# Mutations at the interface of a nanobody designed against RelE

The target was the addiction module toxin RelE from Bacteroidales. The site was a largely helical surface, joined by strand and loop residues, where hydrophobic side chains lay among polar and charged ones.

Target sequence: MSKKVKIEPVRSSESASLYTIIFEDGDMSEFAKFLNRFKDNGKLQRDYQLILYALQKILENGVQERYFRPEGKYADRVCALPIDSGKLRLYCLRISDKILILGNGGIKQTKTYNENQELNGYVMDLQKFDALLKAAEKEGSIIVEETVLNGITDKTFEL

Starting nanobody (VHH, 119 residues): EVQLVESGGGVVQPGGSLRLSCAASGSIFSRSIMAWYRQAPGKQRELVALILALGLSDSADSVKGRFTISRVNAKDTVYLQMNSLRPEDTALYYCYMFDWSNSYYGDYWGQGTLVTVSS

Computed backbone of the complex, before any changes:
Amino acid sequence: MSKKVKIEPVRSSESASLYTIIFEDGDMSEFAKFLNRFKDNGKLQRDYQLILYALQKILENGVQERYFRPEGKYADRVCALPIDSGKLRLYCLRISDKILILGNGGIKQTKTYNENQELNGYVMDLQKFDALLKAAEKEGSIIVEETVLNGITDKTFEL
Amino acid sequence: EVQLVESGGGVVQPGGSLRLSCAASGSIFSRSIMAWYRQAPGKQRELVALILALGLSDSADSVKGRFTISRVNAKDTVYLQMNSLRPEDTALYYCYMFDWSNSYYGDYWGQGTLVTVSS
């Protein structure tokens, strides 16, 4: 059974726009799920703050490649924050120097099987979504213009 | 409702110092990002410095080494220590607060405090 997803705005500046995705059967966007899970986690507060710091730097300076970990090999735009070592990862799509789509994330260096499968799931969802987004860009139904994704209103993607 | 009240602006000679304060009320201050922005006449508003809830901070290159942002969470207050002031630092300085933990919240801005650096 396919999952339907939409793009939702998060924040914009003169230098960058942040978006996220929301699954139709979910109550919260993927980025909101990440924030809600970690905002009050005392053990991970420094790691959480490093991700928030990276997002602030992106809003001030643009979606610069140097802010992201060089994760994996790919024909896709999936990347992870933060570049610094630490326990938390936030997975994203770097669309351009001015547009970032935020996904979900979690604890990278855990030993638990379930948490590793959870992170792989977040990456795979973004990879599937990125393939659909690239197709939409090619056909012109989504247009990347400076800090704006045009065409996202009422558009759904079938994963 | 969140309110941000700036104080400490004024007229100072080049090379002088000022300390700006911003007190938050009705707020989620202790988990928020706090910042100072400034706007000179005819220019766009620009970030001067920011500070995260746990104290990690950064400053614009134009003020690095001269301005220091700090916060005291027990007082719900953020500060900007401004040293070695120059005429180009003349601007209206705004306090800014944002909480990433609630993506439905808007930004909060103070009304500004004027800093004038002149002989």

All structures were generated computationally, and effects on binding were predicted from them rather than measured. Numbering is sequential along each chain and follows no antibody scheme. Each step mutated the best design so far, termed the incumbent.

## Step 1: L54W/D58N

L54W/D58N was evaluated for its effect on binding, and the prediction was unfavorable. In CDR2, L54 had packed against target Q45, R46 and Q49; tryptophan lost Q45. Binder D58 had formed a salt bridge with target K57 and a hydrogen bond to Y53, whereas neutral asparagine only grazed Y53. Losing the charge may have outweighed gains elsewhere, including a salt bridge from binder R31 to target D40.

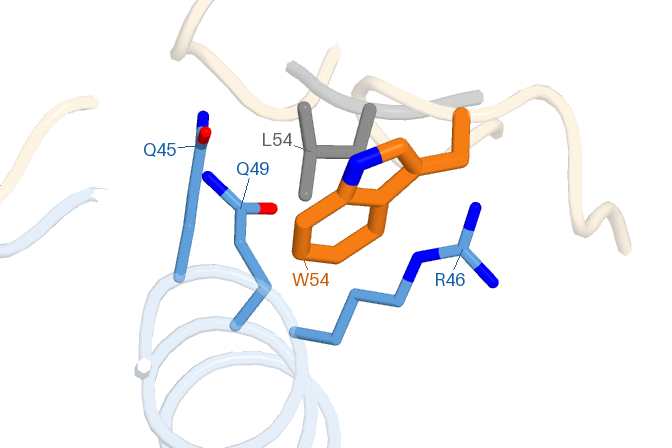
L54W is shown beside target Q45, R46 and Q49, with the old side chain gray, the new one orange and target residues blue. Only one of the repeated predictions is pictured each time, with dashes for its possible hydrogen bonds; a bond that most other predictions lack is treated as absent in the text.

## Step 2: R31S/Y105L

If tested, R31S/Y105L would be expected to come out ahead of the incumbent. Neither position 31 in CDR1 nor position 105 in CDR3 touched the target consistently, before or after mutation, so direct contacts did not explain the gain. Both mutations were carried forward.

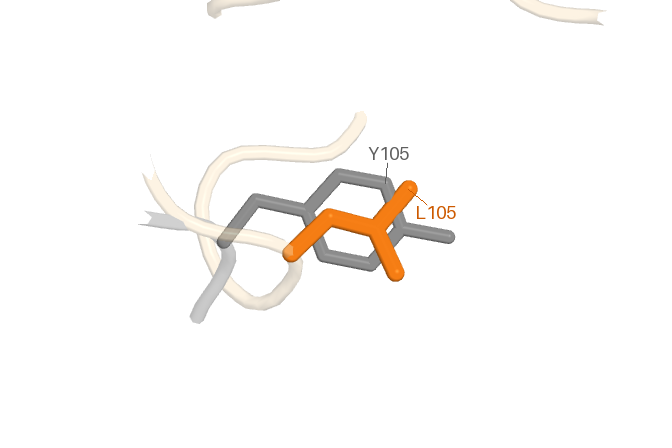
Y105L is shown with no target residue near enough to be drawn.

## Step 3: L52I/L56N/W100I

Relative to the incumbent, L52I/L56N/W100I was predicted to bind far worse, and the variant could not be placed reliably. In CDR3, W100 had packed among target R11, L18, F31, L52, L55 and L59 and hydrogen-bonded to Q56. Isoleucine lacks both the breadth of the indole ring and its hydrogen-bond donor. It probably underfilled this largely hydrophobic pocket, although the CDR2 mutations may have contributed.

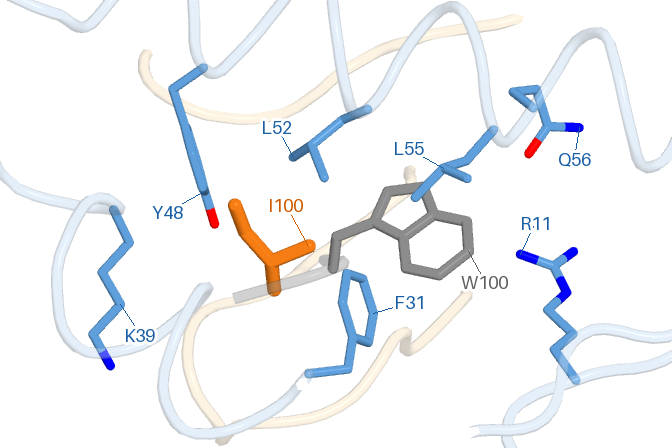
W100I is shown among target residues including R11, F31, L52, L55 and Q56.

## Step 4: L52R/D58G/S101N

L52R/D58G/S101N was predicted to be strongly detrimental relative to the incumbent, and no dependable complex emerged. Binder L52 had rested on target Q49 and Y53, where a long, charged arginine may have fitted poorly. D58G removed the partner of target K57, while S101N enlarged a CDR3 serine that had packed against target K39 and hydrogen-bonded to Y48. These effects could not be separated.

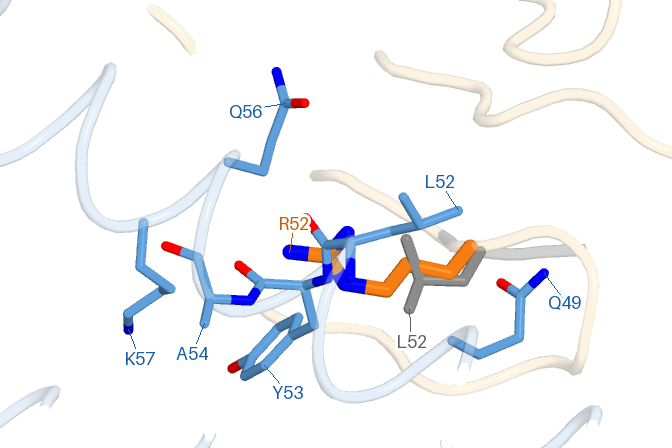
L52R is overlaid on the earlier design's pose, near target Q49, L52, Y53 and Q56.

## Step 5: L50F/D58P

When L50F/D58P was evaluated, the computed call was unfavorable. Both CDR2 positions still lay against target Y53, and binder W100 gained packing with target Q56. Proline, however, preserved neither the salt bridge to target K57 nor the hydrogen bond to Y53. As in step 1, loss of the aspartate was a plausible but unisolated cause.

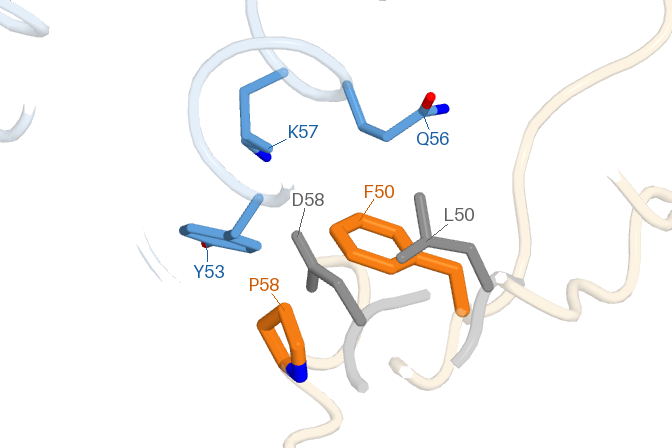
D58P and L50F are shown with target Y53, Q56 and K57.

## Step 6: L54F/L56G

In a test, L54F/L56G would be expected to fall far behind the incumbent. Its binding geometry was uncertain. Binder L54 had lain against target Q45 and Q49, and binder L56 had brushed target L50. A rigid aromatic ring combined with a flexible glycine may have disturbed how CDR2 met the helix.

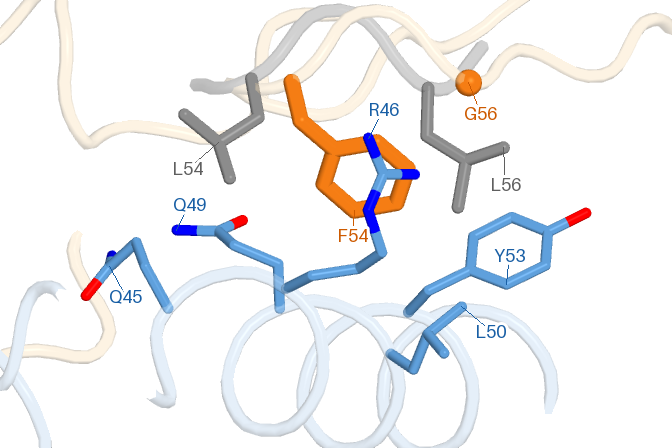
L54F and L56G are shown with target Q45, R46, Q49, L50 and Y53.

## Step 7: W100Y/S101A

Compared with the incumbent, W100Y/S101A was modelled as binding far worse, with no trustworthy placement. Tyrosine retained an aromatic ring, but a smaller one with a polar tip that may not have suited the pocket around target F31 and L55. Alanine removed the hydroxyl available to bond with target Y48. Either CDR3 change could have been responsible.

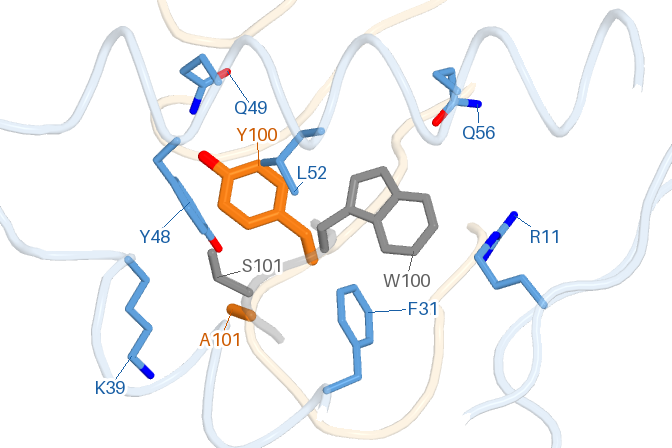
W100Y and S101A are superimposed on the earlier pose, near target F31, K39, Y48 and Q56.

## Step 8: L52F/L56H/D58S

L52F/L56H/D58S was computed to be highly detrimental relative to the incumbent, and its orientation remained unresolved. Rings replaced the CDR2 leucines that had faced target Q49, L50 and Y53, and serine removed the charge opposite target K57. Crowding, the missing salt bridge or both may have accounted for the result.

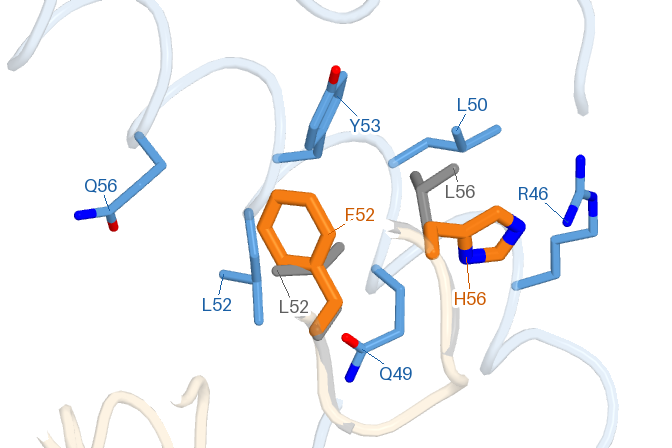
L52F and L56H are overlaid on the earlier pose, beside target Q49, L50, L52 and Y53.

## Step 9: L54E/N102S

L54E/N102S was assessed against the incumbent, and the prediction was strongly unfavorable. No reliable interface was obtained. Binder N102 in CDR3 had made no persistent contact, which pointed tentatively to position 54. Glutamate is costly to strip of water and may have substituted poorly for leucine against target Q45 and Q49.

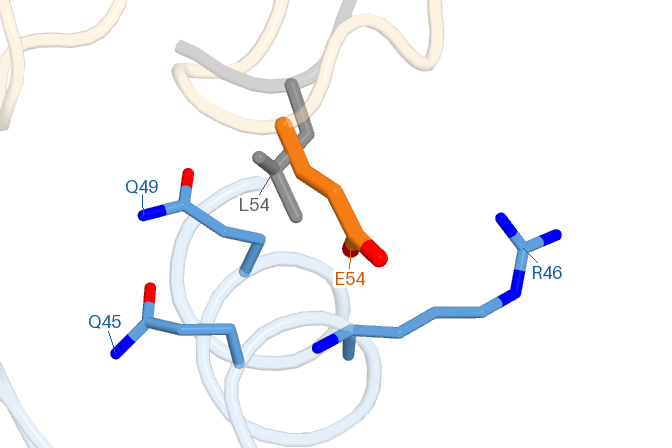
L54E is shown beside target Q45, R46 and Q49.

## Step 10: I33T/L52F/Y96W

If tested, I33T/L52F/Y96W would be expected to trail the incumbent by a wide margin. Binder F52 added packing against target L52, but T33 in CDR1 lost a glancing contact with target Q56, and W96 in CDR3 lost the tyrosine's hydrogen bond to target R11. Hydrogen bonds from binder Y37 to target E60 and from binder W100 to target Q56 also disappeared, as did packing of binder L50 against target Y53. The larger rings may have shifted the whole interface.

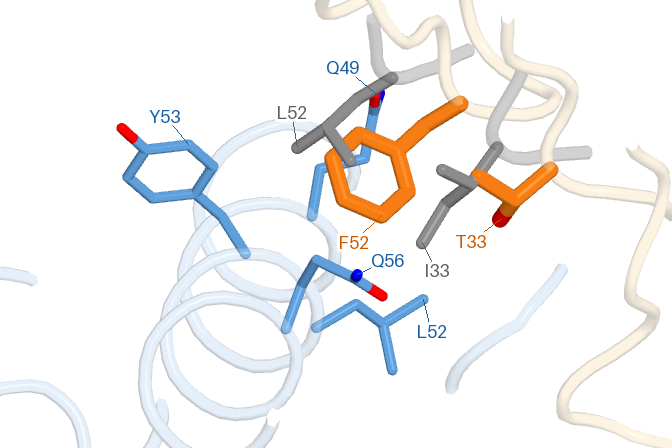
L52F and I33T are shown with target Q49, L52, Y53 and Q56.

## Step 11: L52Q/S57N

Relative to the incumbent, L52Q/S57N was predicted to bind about the same, and it was not adopted. In CDR2, Q52 kept the packing against target Y53 but lost Q49, while N57 came into light contact with target Y53. Binder D58 lost its hydrogen bond and packing with that tyrosine but retained its salt bridge, suggesting that charge pairing was its more important role.

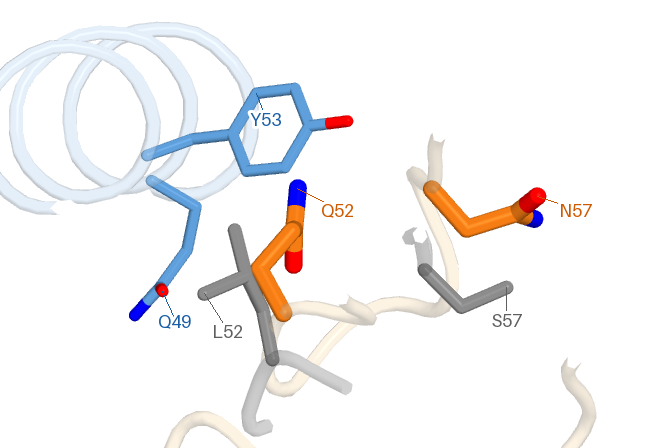
L52Q and S57N are shown beside target Q49 and Y53.

## Step 12: L52P/W100Q

L52P/W100Q was predicted to be severely detrimental relative to the incumbent, and no convincing bound arrangement was found. Glutamine can form hydrogen bonds but offers little of tryptophan's nonpolar surface to target L18, F31 and L55. Proline may also have distorted the CDR2 backbone beside target Y53.

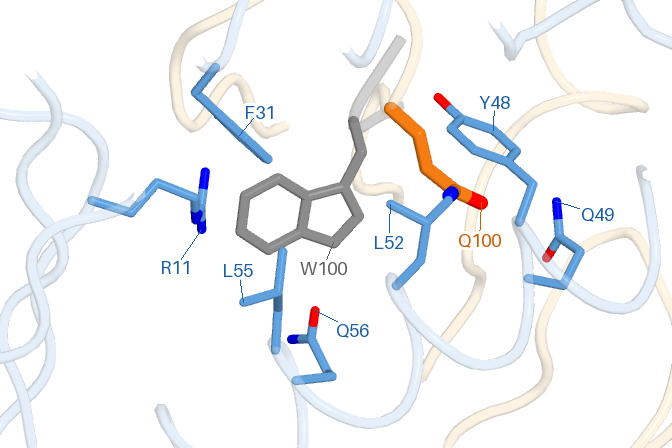
W100Q is superimposed on the earlier pose, among target R11, F31, L52, L55 and Q56.

## Step 13: L56R/F98W

L56R/F98W was evaluated, and the computed call was strongly unfavorable. The variant could not be positioned with confidence. Binder F98 in CDR3 had packed against target R11, where the larger tryptophan may not have fitted. L56R put a positive charge at a position that had skimmed the nonpolar target L50, another possible penalty.

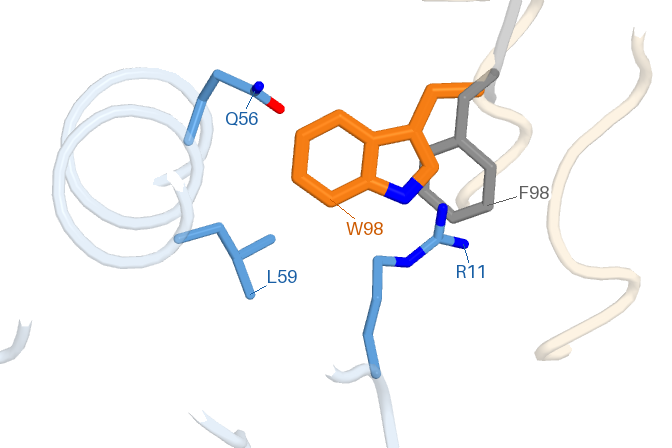
F98W is shown with target R11, Q56 and L59.

## Step 14: L50F/S101T

In a test, L50F/S101T would be expected to finish ahead of the incumbent, and both mutations were carried forward. Binder F50 extended the leucine's packing from target Y53 to Q56 and K57, while T101 preserved the serine's contacts with target K39 and Y48. Binder L52 now reached target L52, and binder L56 settled against target Q49 and L50.

Broader packing apparently outweighed the loss of the hydrogen bond from framework Y37 to target E60 and of the contacts between binder D58 and target Y53. The contrast with step 5 suggested that proline had been the liability there, although L50F was never tried alone.

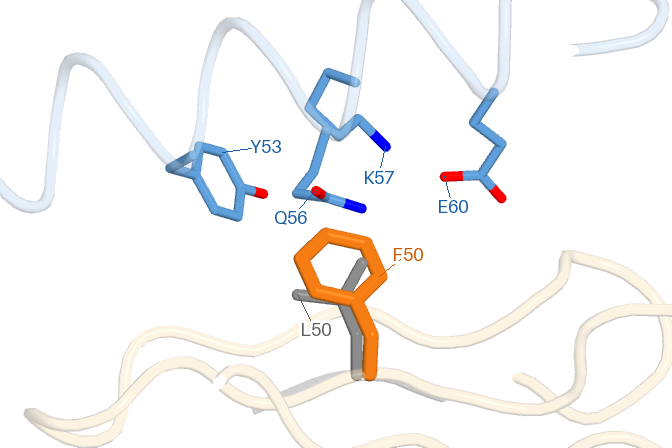
L50F is shown with target Y53, Q56, K57 and E60.

## Step 15: L52M/S57N/T101S

Compared with the incumbent, L52M/S57N/T101S was predicted to bind better, and it became the new incumbent. Binder M52 kept packing against target L52 and Y53, while both it and binder L56 lost target Q49. Binder N57 only brushed target Y53, as serine had, and the restored S101 kept its contacts with target K39 and Y48. Flexible methionine may have fitted the helix more comfortably, but no new contact explained the gain.

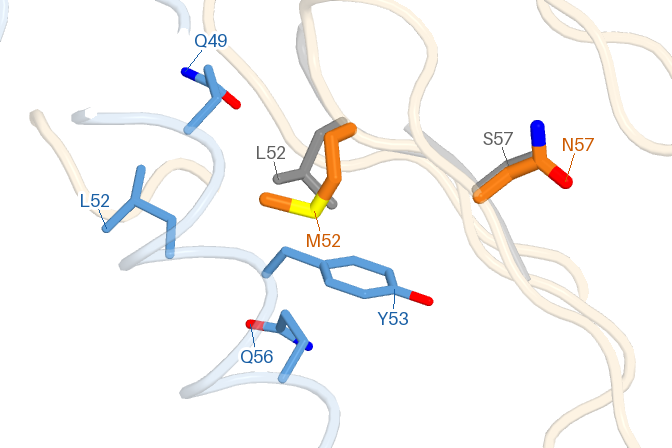
L52M and S57N are shown with target Q49, L52, Y53 and Q56.

## Step 16: I33H/N57Y/W100M

I33H/N57Y/W100M was computed to be strongly detrimental relative to the incumbent. Of the pocket that tryptophan had occupied, M100 reached only target L52, and the hydrogen bond to target Q56 was lost. Binder position 33 switched from target Q56 to Q49, while binder Y57 remained peripheral. Binder F98 moved from target R11 to Q56, and binder D58 approached the like-charged target E60. An underfilled pocket may have allowed the nanobody to slip.

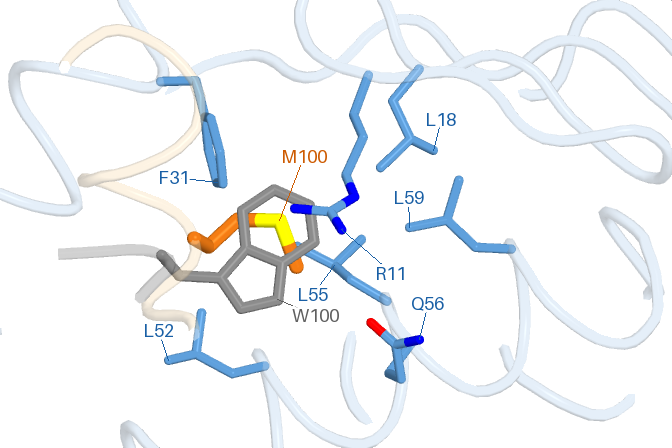
W100M is shown among target R11, L18, F31, L52, L55, Q56 and L59.

## Final design: R31S/L50F/L52M/S57N/Y105L

The best design came from step 15 and incorporated steps 2 and 14, with position 101 returned to serine. It was predicted to bind far better than the starting nanobody, and its interface was modelled with confidence.

Final sequence: EVQLVESGGGVVQPGGSLRLSCAASGSIFSSSIMAWYRQAPGKQRELVAFIMALGLNDSADSVKGRFTISRVNAKDTVYLQMNSLRPEDTALYYCYMFDWSNSYLGDYWGQGTLVTVSS

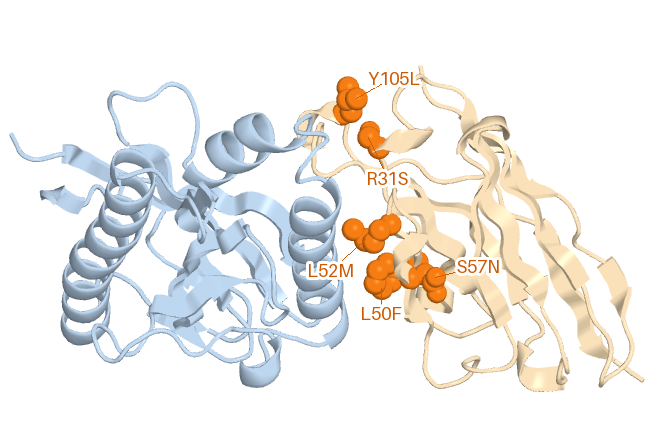
The final complex is shown with the target pale blue, the binder pale orange and side chains differing from the start as orange spheres.

## What the predictions favored

In CDR3, the predictions favored tryptophan at position 100, filling the pocket lined by target L18, F31, L52, L55 and L59 and hydrogen-bonding to Q56. A small hydroxyl residue at 101, serine or threonine, suited target K39 and Y48. Target R11 was held by a hydrogen bond from binder Y96, packing from F98 and a salt bridge from D107.

In CDR2, they favored a nonpolar surface along the target helix from Q45 to K57: phenylalanine at binder position 50, methionine at 52 and leucines at 54 and 56, with aspartate at 58 opposite target K57. Binder I33 and framework L47 added packing against target Q56 and E60, respectively.

The predictions argued against replacing binder W100, D58, L54 or L56, enlarging Y96 or F98, and placing arginine, proline or phenylalanine at 52. Every such variant fared worse, although each carried other mutations, so these preferences remained inferences from combinations.